The binder, an antibody Fv, covers a mostly looped surface of a Costars domain-containing protein from Sar. This surface mixes polar and hydrophobic side chains and includes a phenylalanine from a helix. Every structure is predicted, and each reported effect rests on a computed assessment of the interface, not on measurement.

Target sequence: MQDKINDEIEELKKDIQRLGKKNTLGKFSVPFGQLFDDEKAQQYYEALVGTLKAAKKQGVVDFQGQILLKGQHDKIEIILNQE

Starting design: VH: DVQLQESGPSLVKPSQTLSLTCSVTGDSIGNDTSSWIRKFPGNRLEYMGYVAEDGNTFYNPSLKSRISITRDTSKNQYYLDLNSVTTEDTATYYCANNVTDYWGQGTLVTVSA VL: DIVLTQSPATLSVTPGNSVSLSCRASQSVEGLLHWYQQKSHESPRLLIKFASELQSGIPSRFSGSGSGTDFTLSINSVETEDFGMYFCQQDYDELLTFGGGTKLEIK

A model of the two together, with the target as the first chain:
């Protein structure tokens, strides 16, 4: 179970780089809604928001707030801190 | 256009379960976060909880084990069950989609003996 | 719980005048503060997301500002259809909360 979450976090790094663009600080960043709606991401992640929260807790990503809710939070940027 | 409509009883007796249905048209609930909110007399709004696109739920701790939010994506409906109601649960109940971006018309539920 | 305190509770205004409504959060909600209007016998309508993003279909006389703990909704040249309740709402954490509301009424 824990190893699956860590595998998803490693794949998340790849997906953010694939879908996102570098911001003014040179870090890859992608809107949450874009990541969520991506067809490959939908097929791979069992619970994407859970993976994103775990990745934030580990310092791998950052984003505003403490929860990501599909719809209202679609434009919140997911920032990749650790490639 | 997304439209939401609450349906269910307008009168419920104390200690019973309040059960409401939200029917959604114009979009699929499986791609979104579906919410229930209530407004008490005196205009206080309380977020009750959600069912997320992946089926995970969150419930307001003030409602604890009394609340259940479920859905049926094949019917494009989601549901509220609130157990053991009292007169303090008298409120207008709203369903909302895209978390709280789009609201139904609301349905007044009175809890009275 | 994150408490949102709105002031004033009631604001009486003559149409054509401008007003500002305040929402203060008990802790930082960053930019995750949204504004709703609720007219009599209607459901709430989303006006502004993320403190300052005016939603499609909302008149440009509405604007929002602030971040962290202090937020303002401004209405330039209030019109008669603007009277009603205004609520702020945060979704910084899983327990979404609303402010107590400001009633905008005709003077």
């Amino acid at each position: 179970m824990q190893d699956k979450i860590n595998d998803e976090i490693e794949e998340l790094k790849k997906d953010i780089q694939r879908l996102g663009k570098k911001n003014t600080l040179g870090k890859f960043s992608v809107p949450f809604g874009q990541l969520f709606d991506d067809e490959k991401a939908q097929q791979y992640y069992e619970a994407l928001v859970g993976t994103l929260k775990a990745a934030k807790k580990q310092g791998v990503v950052d984003f505003q707030g403490q929860i990501l809710l599909k719809g209202q939070h679609d434009k919140i940027e997911i920032i990749l801190n650790q490639e | 256009d997304v439209q939401l409509q609450e349906s269910g009883p307008s009168l419920v007796k104390p200690s019973q379960t309040l059960s409401l249905t939200c029917s959604v048209t114009g979009d699929s609930i499986g791609n979104d976060t579906s919410s229930w909110i209530r407004k008490f007399p005196g205009n206080r709004l309380e977020y009750m909880g959600y069912v997320a696109e992946d089926g995970n739920t969150f419930y307001n701790p003030s409602l604890k084990s009394r609340i259940s939010i479920t859905r049926d994506t094949s019917k494009n409906q989601y549901y509220l069950d609130l157990n053991s109601v009292t007169t303090e649960d008298t409120a207008t109940y709203y369903c909302a989609n895209n978390v709280t971006d789009y609201w139904g018309q609301g349905t007044l539920v009175t809890v009275s003996a | 719980d994150i408490v949102l305190t709105q002031s004033p509770a009631t604001l009486s205004v003559t149409p054509g005048n401008s007003v500002s409504l305040s929402c203060r959060a008990s802790q930082s909600v960053e930019g995750l503060l949204h504004w709703y209007q609720q007219k009599s016998h209607e459901s709430p309508r989303l006006l502004i997301k993320f403190a300052s993003e005016l939603q499609s279909g909302i008149p440009s006389r509405f604007s929002g500002s602030g971040s962290g703990t202090d937020f303002t909704l401004s209405i330039n040249s209030v019109e008669t259809e603007d009277f009603g309740m205004y609520f702020c709402q945060q979704d910084y954490d899983e327990l979404l909360t609303f402010g107590g509301g400001t009633k905008l009424e005709i003077k």

H: and L: mark the antibody's heavy and light chains, each numbered sequentially; unprefixed residues are the target's. Each design is built on, and compared with, the current lead, initially the starting design.

## Design 1

Problem: What does L:p.Phe50His do in CDR-L2?

Solution: It is predicted to impair binding. Histidine still lies against Ile76, but its smaller, more polar ring probably suits that hydrophobic side chain less well. L:Gly31 also loses its backbone hydrogen bond to Gln64. The lead is unchanged.

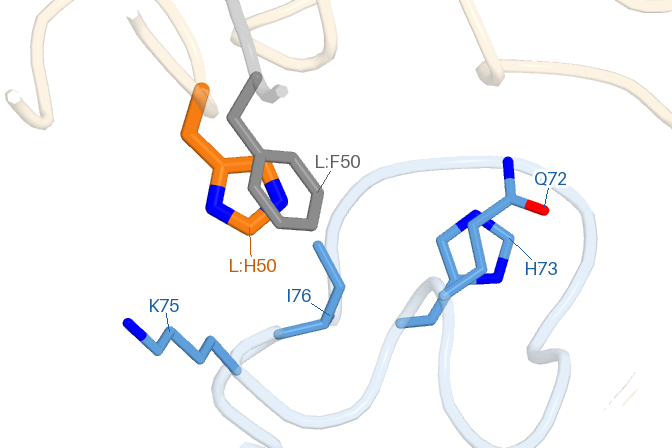
L:p.Phe50His near Gln72, His73, Lys75 and Ile76, with the old side chain gray, the new one orange and target residues blue. Each close-up shows one of several predicted models, with close polar atoms joined by dashes; the text goes by what most predictions agree on, which may be fewer bonds.

## Design 2

Problem: How do H:p.Thr33Ile, L:p.Phe50Tyr and L:p.Asp91His fare together?

Solution: They are predicted to be strongly deleterious and are dropped. No reliable complex emerges, so blame cannot be assigned. In the lead, H:Thr33 (CDR-H1) grazes Leu69 and Lys70, L:Phe50 covers Ile76, and L:Asp91 (CDR-L3) hydrogen-bonds to Gln72 and His73.

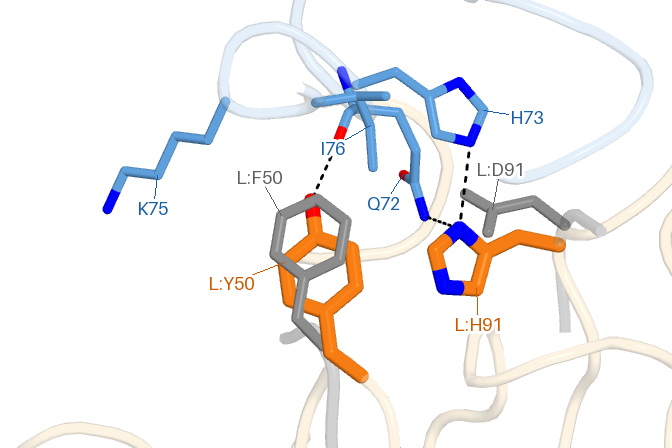
L:p.Asp91His and L:p.Phe50Tyr with Gln72, His73, Lys75 and Ile76.

## Design 3

Problem: What follows from L:p.His34Ser in CDR-L1 with L:p.Tyr92Leu and L:p.Glu94Leu in CDR-L3?

Solution: The modelled interaction gets much weaker, and the lead stands. The original residues hydrogen-bond to Gln72, lie along Gly65 and Gln66, and contact Ile67, respectively. The new arrangement is too uncertain to show which change matters.

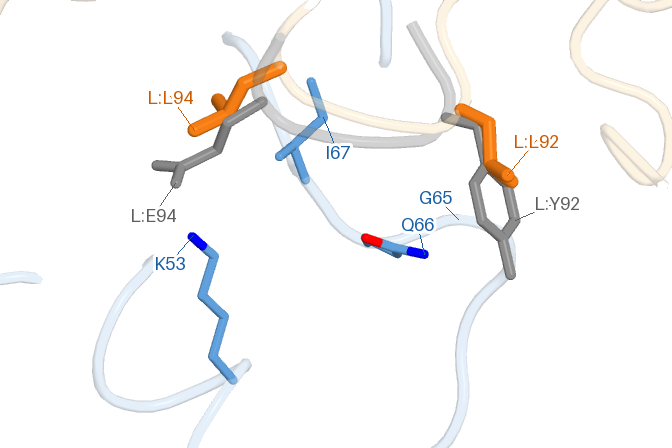
L:p.Tyr92Leu and L:p.Glu94Leu with Lys53, Gly65, Gln66 and Ile67.

## Design 4

Problem: What is the effect of H:p.Asn31Gly, L:p.Asp91Asn and L:p.Asp93Glu?

Solution: The combination is predicted to be neutral and is not kept. L:Asn91 preserves the hydrogen bonds to Gln72 and His73, suggesting that they need no negative charge. H:Gly31 gives up only faint CDR-H1 contacts, and L:Glu93 in CDR-L3 eases away from Gln66.

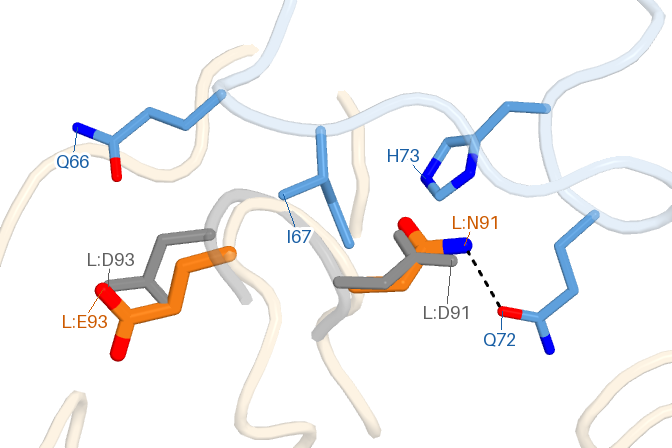
L:p.Asp91Asn and L:p.Asp93Glu with Gln66, Ile67, Gln72 and His73.

## Design 5

Problem: What happens with H:p.Glu53Gly and H:p.Asp54Ile in CDR-H2, plus L:p.Asp91Tyr?

Solution: This design is predicted to bind more weakly, so the lead stays. H:Ile54 settles against Ala47, but H:Gly53 has no side chain to cover Phe36. L:Tyr91 rests on Gln72 and His73 without aspartate's side-chain hydrogen bonds. Either loss could contribute.

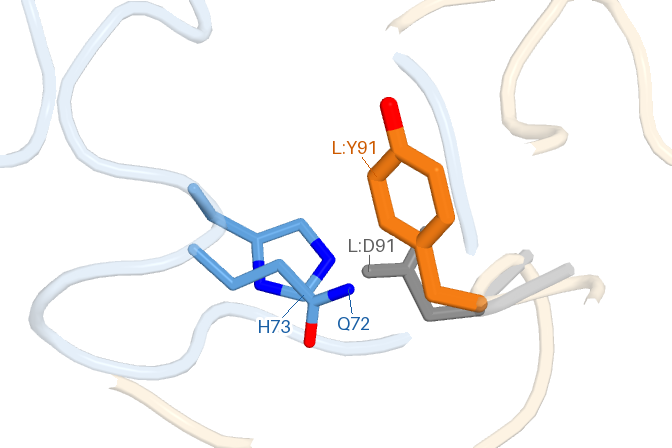
L:p.Asp91Tyr beside Gln72 and His73.

## Design 6

Problem: How does the interface respond to H:p.Thr33Asp, H:p.Asn98Arg and L:p.Leu32His?

Solution: The set is predicted to be very harmful and is discarded. Previously, H:Thr33 lies near Leu69, H:Asn98 (CDR-H3) against Gly71, and L:Leu32 (CDR-L1) against Ile76. Added charge or polarity may suit these spots poorly, but there is no dependable structure to check.

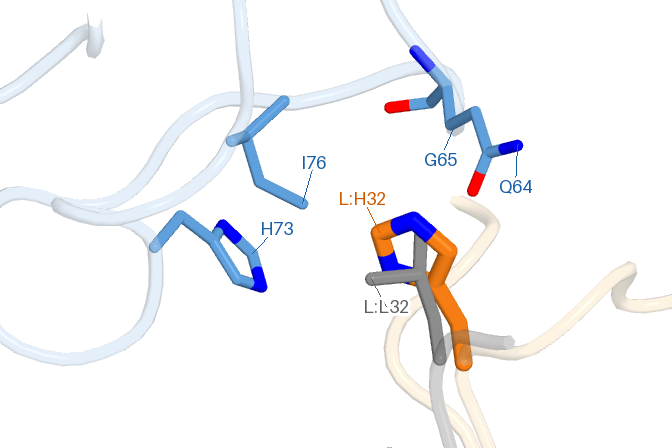
L:p.Leu32His with Gln64, Gly65, His73 and Ile76.

## Design 7

Problem: What does L:p.Asp93Met do on its own?

Solution: It is predicted to be harmless, with no clear gain, and the lead remains. Aspartate leans on Gln66, whereas methionine only brushes Gln66 and Ile67, so its hydrophobic side chain probably finds little to bury.

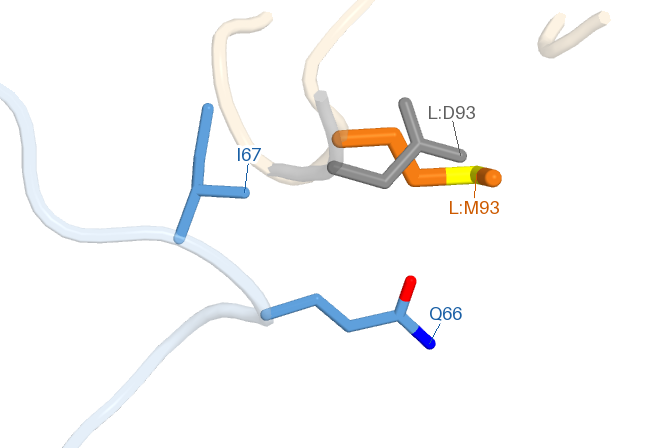
L:p.Asp93Met beside Gln66 and Ile67.

## Design 8

Problem: How does L:p.Gly31Thr in CDR-L1 affect the complex?

Solution: It is predicted to improve binding and becomes the current lead. Glycine offers Gln64 only a backbone hydrogen bond. Threonine keeps that bond, adds one through its hydroxyl and nestles against the glutamine, which likely explains the gain. L:Leu32 now meets Gln64 too.

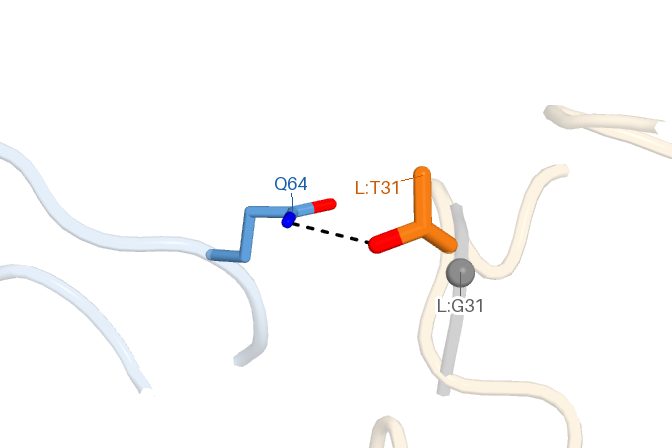
L:p.Gly31Thr beside Gln64.

## Design 9

Problem: What comes of H:p.Asn31Ser, L:p.Lys49Arg and L:p.Asp91Glu?

Solution: The modelled interaction gets weaker, and design 8 remains the lead. In the framework, L:Arg49 loses lysine's hydrogen bond to the Gln72 backbone. The longer L:Glu91 still bonds to Gln72 and His73 but gives up its backbone bond to His73. H:Ser31 sheds a marginal Lys70 contact. Their separate effects are unresolved.

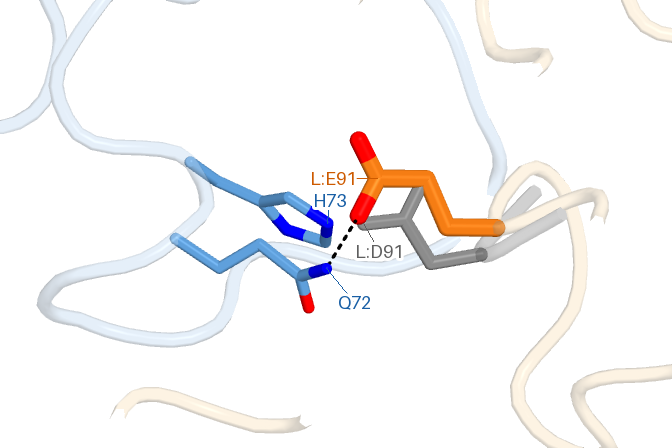
L:p.Asp91Glu beside Gln72 and His73.

## Design 10

Problem: What results from H:p.Thr33Val, H:p.Glu53Leu and H:p.Val99Gly, one in each heavy-chain CDR?

Solution: Together they are predicted to be beneficial, and all enter the lead. H:Val33 trades threonine's side-chain hydrogen bond to the Lys70 backbone for contact with Leu69. H:Leu53 covers Lys70 as well as Phe36. H:Gly99 relinquishes valine's packing against Leu69 and Gln72, while H:Thr100 and L:His34 stop hydrogen-bonding to Gln72. Better hydrophobic matching may outweigh these losses, though no mutation is isolated.

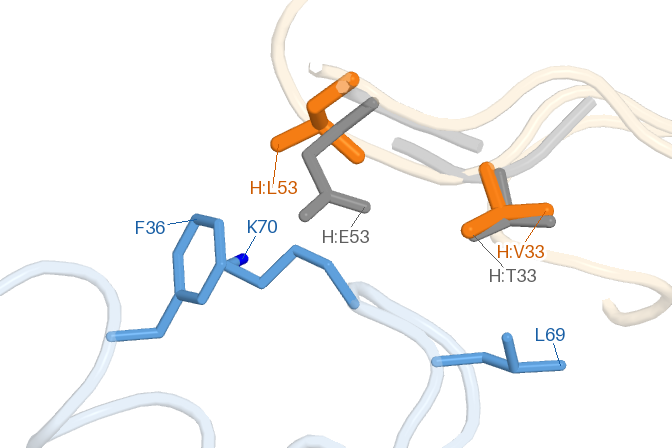
H:p.Thr33Val and H:p.Glu53Leu with Phe36, Leu69 and Lys70.

## Design 11

Problem: Does L:p.Asp93Thr make a difference?

Solution: Predicted binding is about the same, and design 10 stays the lead. Old and new side chains both merely skim Gln66 and Ile67, consistent with a tolerant, peripheral position.

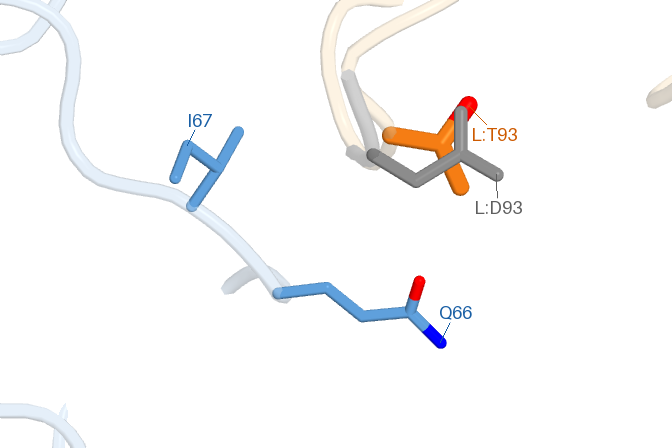
L:p.Asp93Thr beside Gln66 and Ile67.

## Design 12

Problem: What does H:p.Asn98Ile do in CDR-H3?

Solution: It is predicted to impair binding severely and is not adopted. Asparagine sits against Gly71, whereas isoleucine hardly reaches Gln72. H:Val33 loses hold of Leu69 and Lys70, and L:Thr31 loses its backbone bond to Gln64, suggesting that the branched side chain unsettles this lead's wider fit.

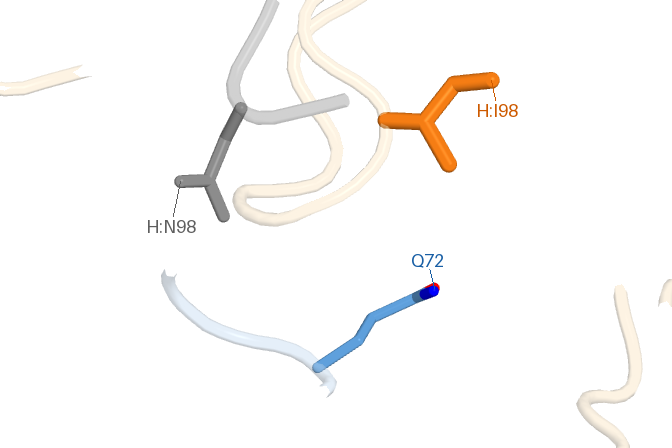
H:p.Asn98Ile near Gln72, with the old binder superimposed on the new pose.

## Design 13

Problem: What if H:p.Asn98Ile is paired with L:p.Asp91Ile?

Solution: The pair is predicted to be deleterious, though less so than H:p.Asn98Ile alone, and the lead holds. H:Ile98 leaves Gly71 and rests on Gln72. L:Ile91 retains packing and a backbone bond with His73 but cannot make side-chain hydrogen bonds. The contacts do not clearly explain the milder penalty.

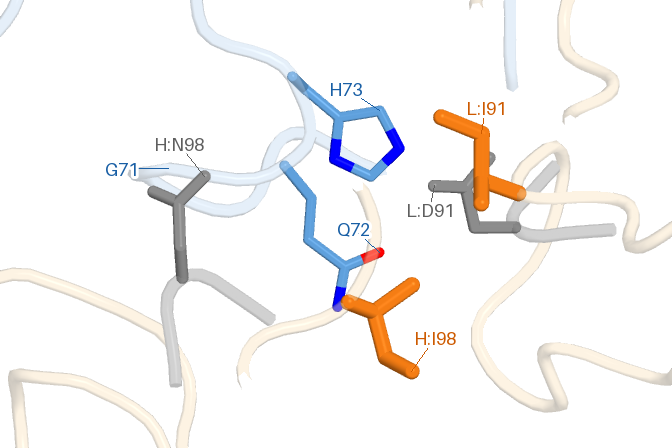
L:p.Asp91Ile and H:p.Asn98Ile with Gly71, Gln72 and His73.

## Design 14

Problem: What if H:p.Asn98Ile is paired with L:p.Leu96Phe in CDR-L3?

Solution: This design is predicted to bind more tightly and becomes the lead, with both mutations. Leucine scarcely reaches Leu69 and Gln72, whereas phenylalanine presses against Ile67, Gln72 and His73, probably filling spare room. H:Ile98 again only grazes Gln72, but H:Asp32 takes over the Gly71 contact and the H:Gly99 backbone bonds to Gln72. Comparison with design 12 credits L:Phe96, at least alongside H:Ile98.

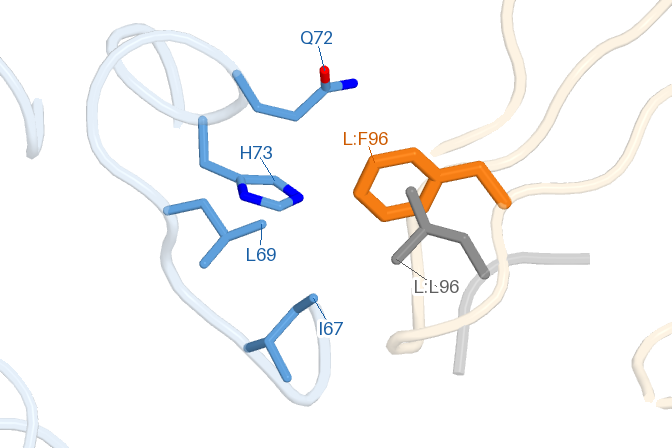
L:p.Leu96Phe with Ile67, Leu69, Gln72 and His73.

## Design 15

Problem: How do L:p.Phe50Val and L:p.Asp91Ser fare?

Solution: The modelled interaction gets far weaker, and neither is kept. The smaller L:Val50 abandons Lys75 and Ile76. L:Ser91 hydrogen-bonds to Gln72 and His73 but loses the backbone bond to His73. The binder shifts, and heavy-chain contacts with Phe36, Leu69 and Gly71 are lost. Either mutation could be responsible.

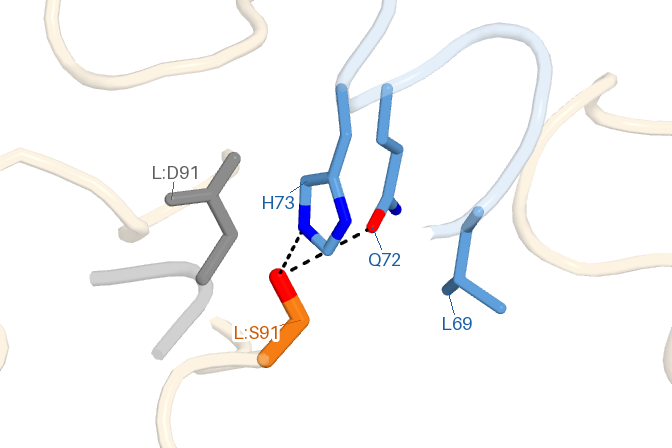
L:p.Asp91Ser with Leu69, Gln72 and His73.

## The resulting design

Design 14 is the best overall, predicted to bind far more tightly than the start, with a confidently modelled interface. It carries H:p.Thr33Val, H:p.Glu53Leu, H:p.Asn98Ile, H:p.Val99Gly, L:p.Gly31Thr and L:p.Leu96Phe.

Final design: VH: DVQLQESGPSLVKPSQTLSLTCSVTGDSIGNDVSSWIRKFPGNRLEYMGYVALDGNTFYNPSLKSRISITRDTSKNQYYLDLNSVTTEDTATYYCANIGTDYWGQGTLVTVSA VL: DIVLTQSPATLSVTPGNSVSLSCRASQSVETLLHWYQQKSHESPRLLIKFASELQSGIPSRFSGSGSGTDFTLSINSVETEDFGMYFCQQDYDELFTFGGGTKLEIK

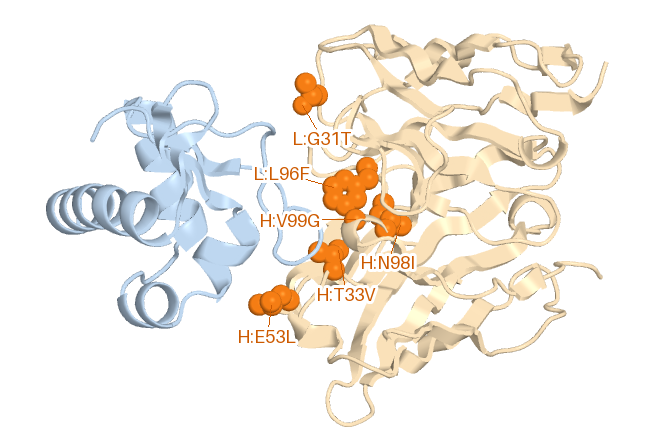
The whole final complex, with the target pale blue, the binder pale orange and side chains that differ from the start as orange spheres.

## What the target wants

The predictions favor a binder that follows the loop from Gln64 to Ile76, combining hydrogen bonds with hydrophobic cover. The clearest preferences are a small hydroxyl-bearing side chain facing Gln64 (L:Thr31), an aromatic ring against Ile67, Gln72 and His73 (L:Phe96), and a nonpolar ring over Ile76 (L:Phe50). Aliphatic side chains at Leu69 and Phe36 (H:Val33 and H:Leu53) are favored as a group with H:Gly99.

H:Tyr50 on Leu69, and L:Glu30, L:Leu32, L:Tyr92 and L:Glu94 along the loop, complete the modelled interface, though none is tested alone. Aspartate or asparagine at L:91 suits Gln72 and His73, but design 13 cautions against calling that polarity essential. L:93 accepts varied side chains without predicted benefit.

The predictions argue against replacing L:Phe50 with a smaller or more polar residue, and against introducing H:Ile98 without L:Phe96.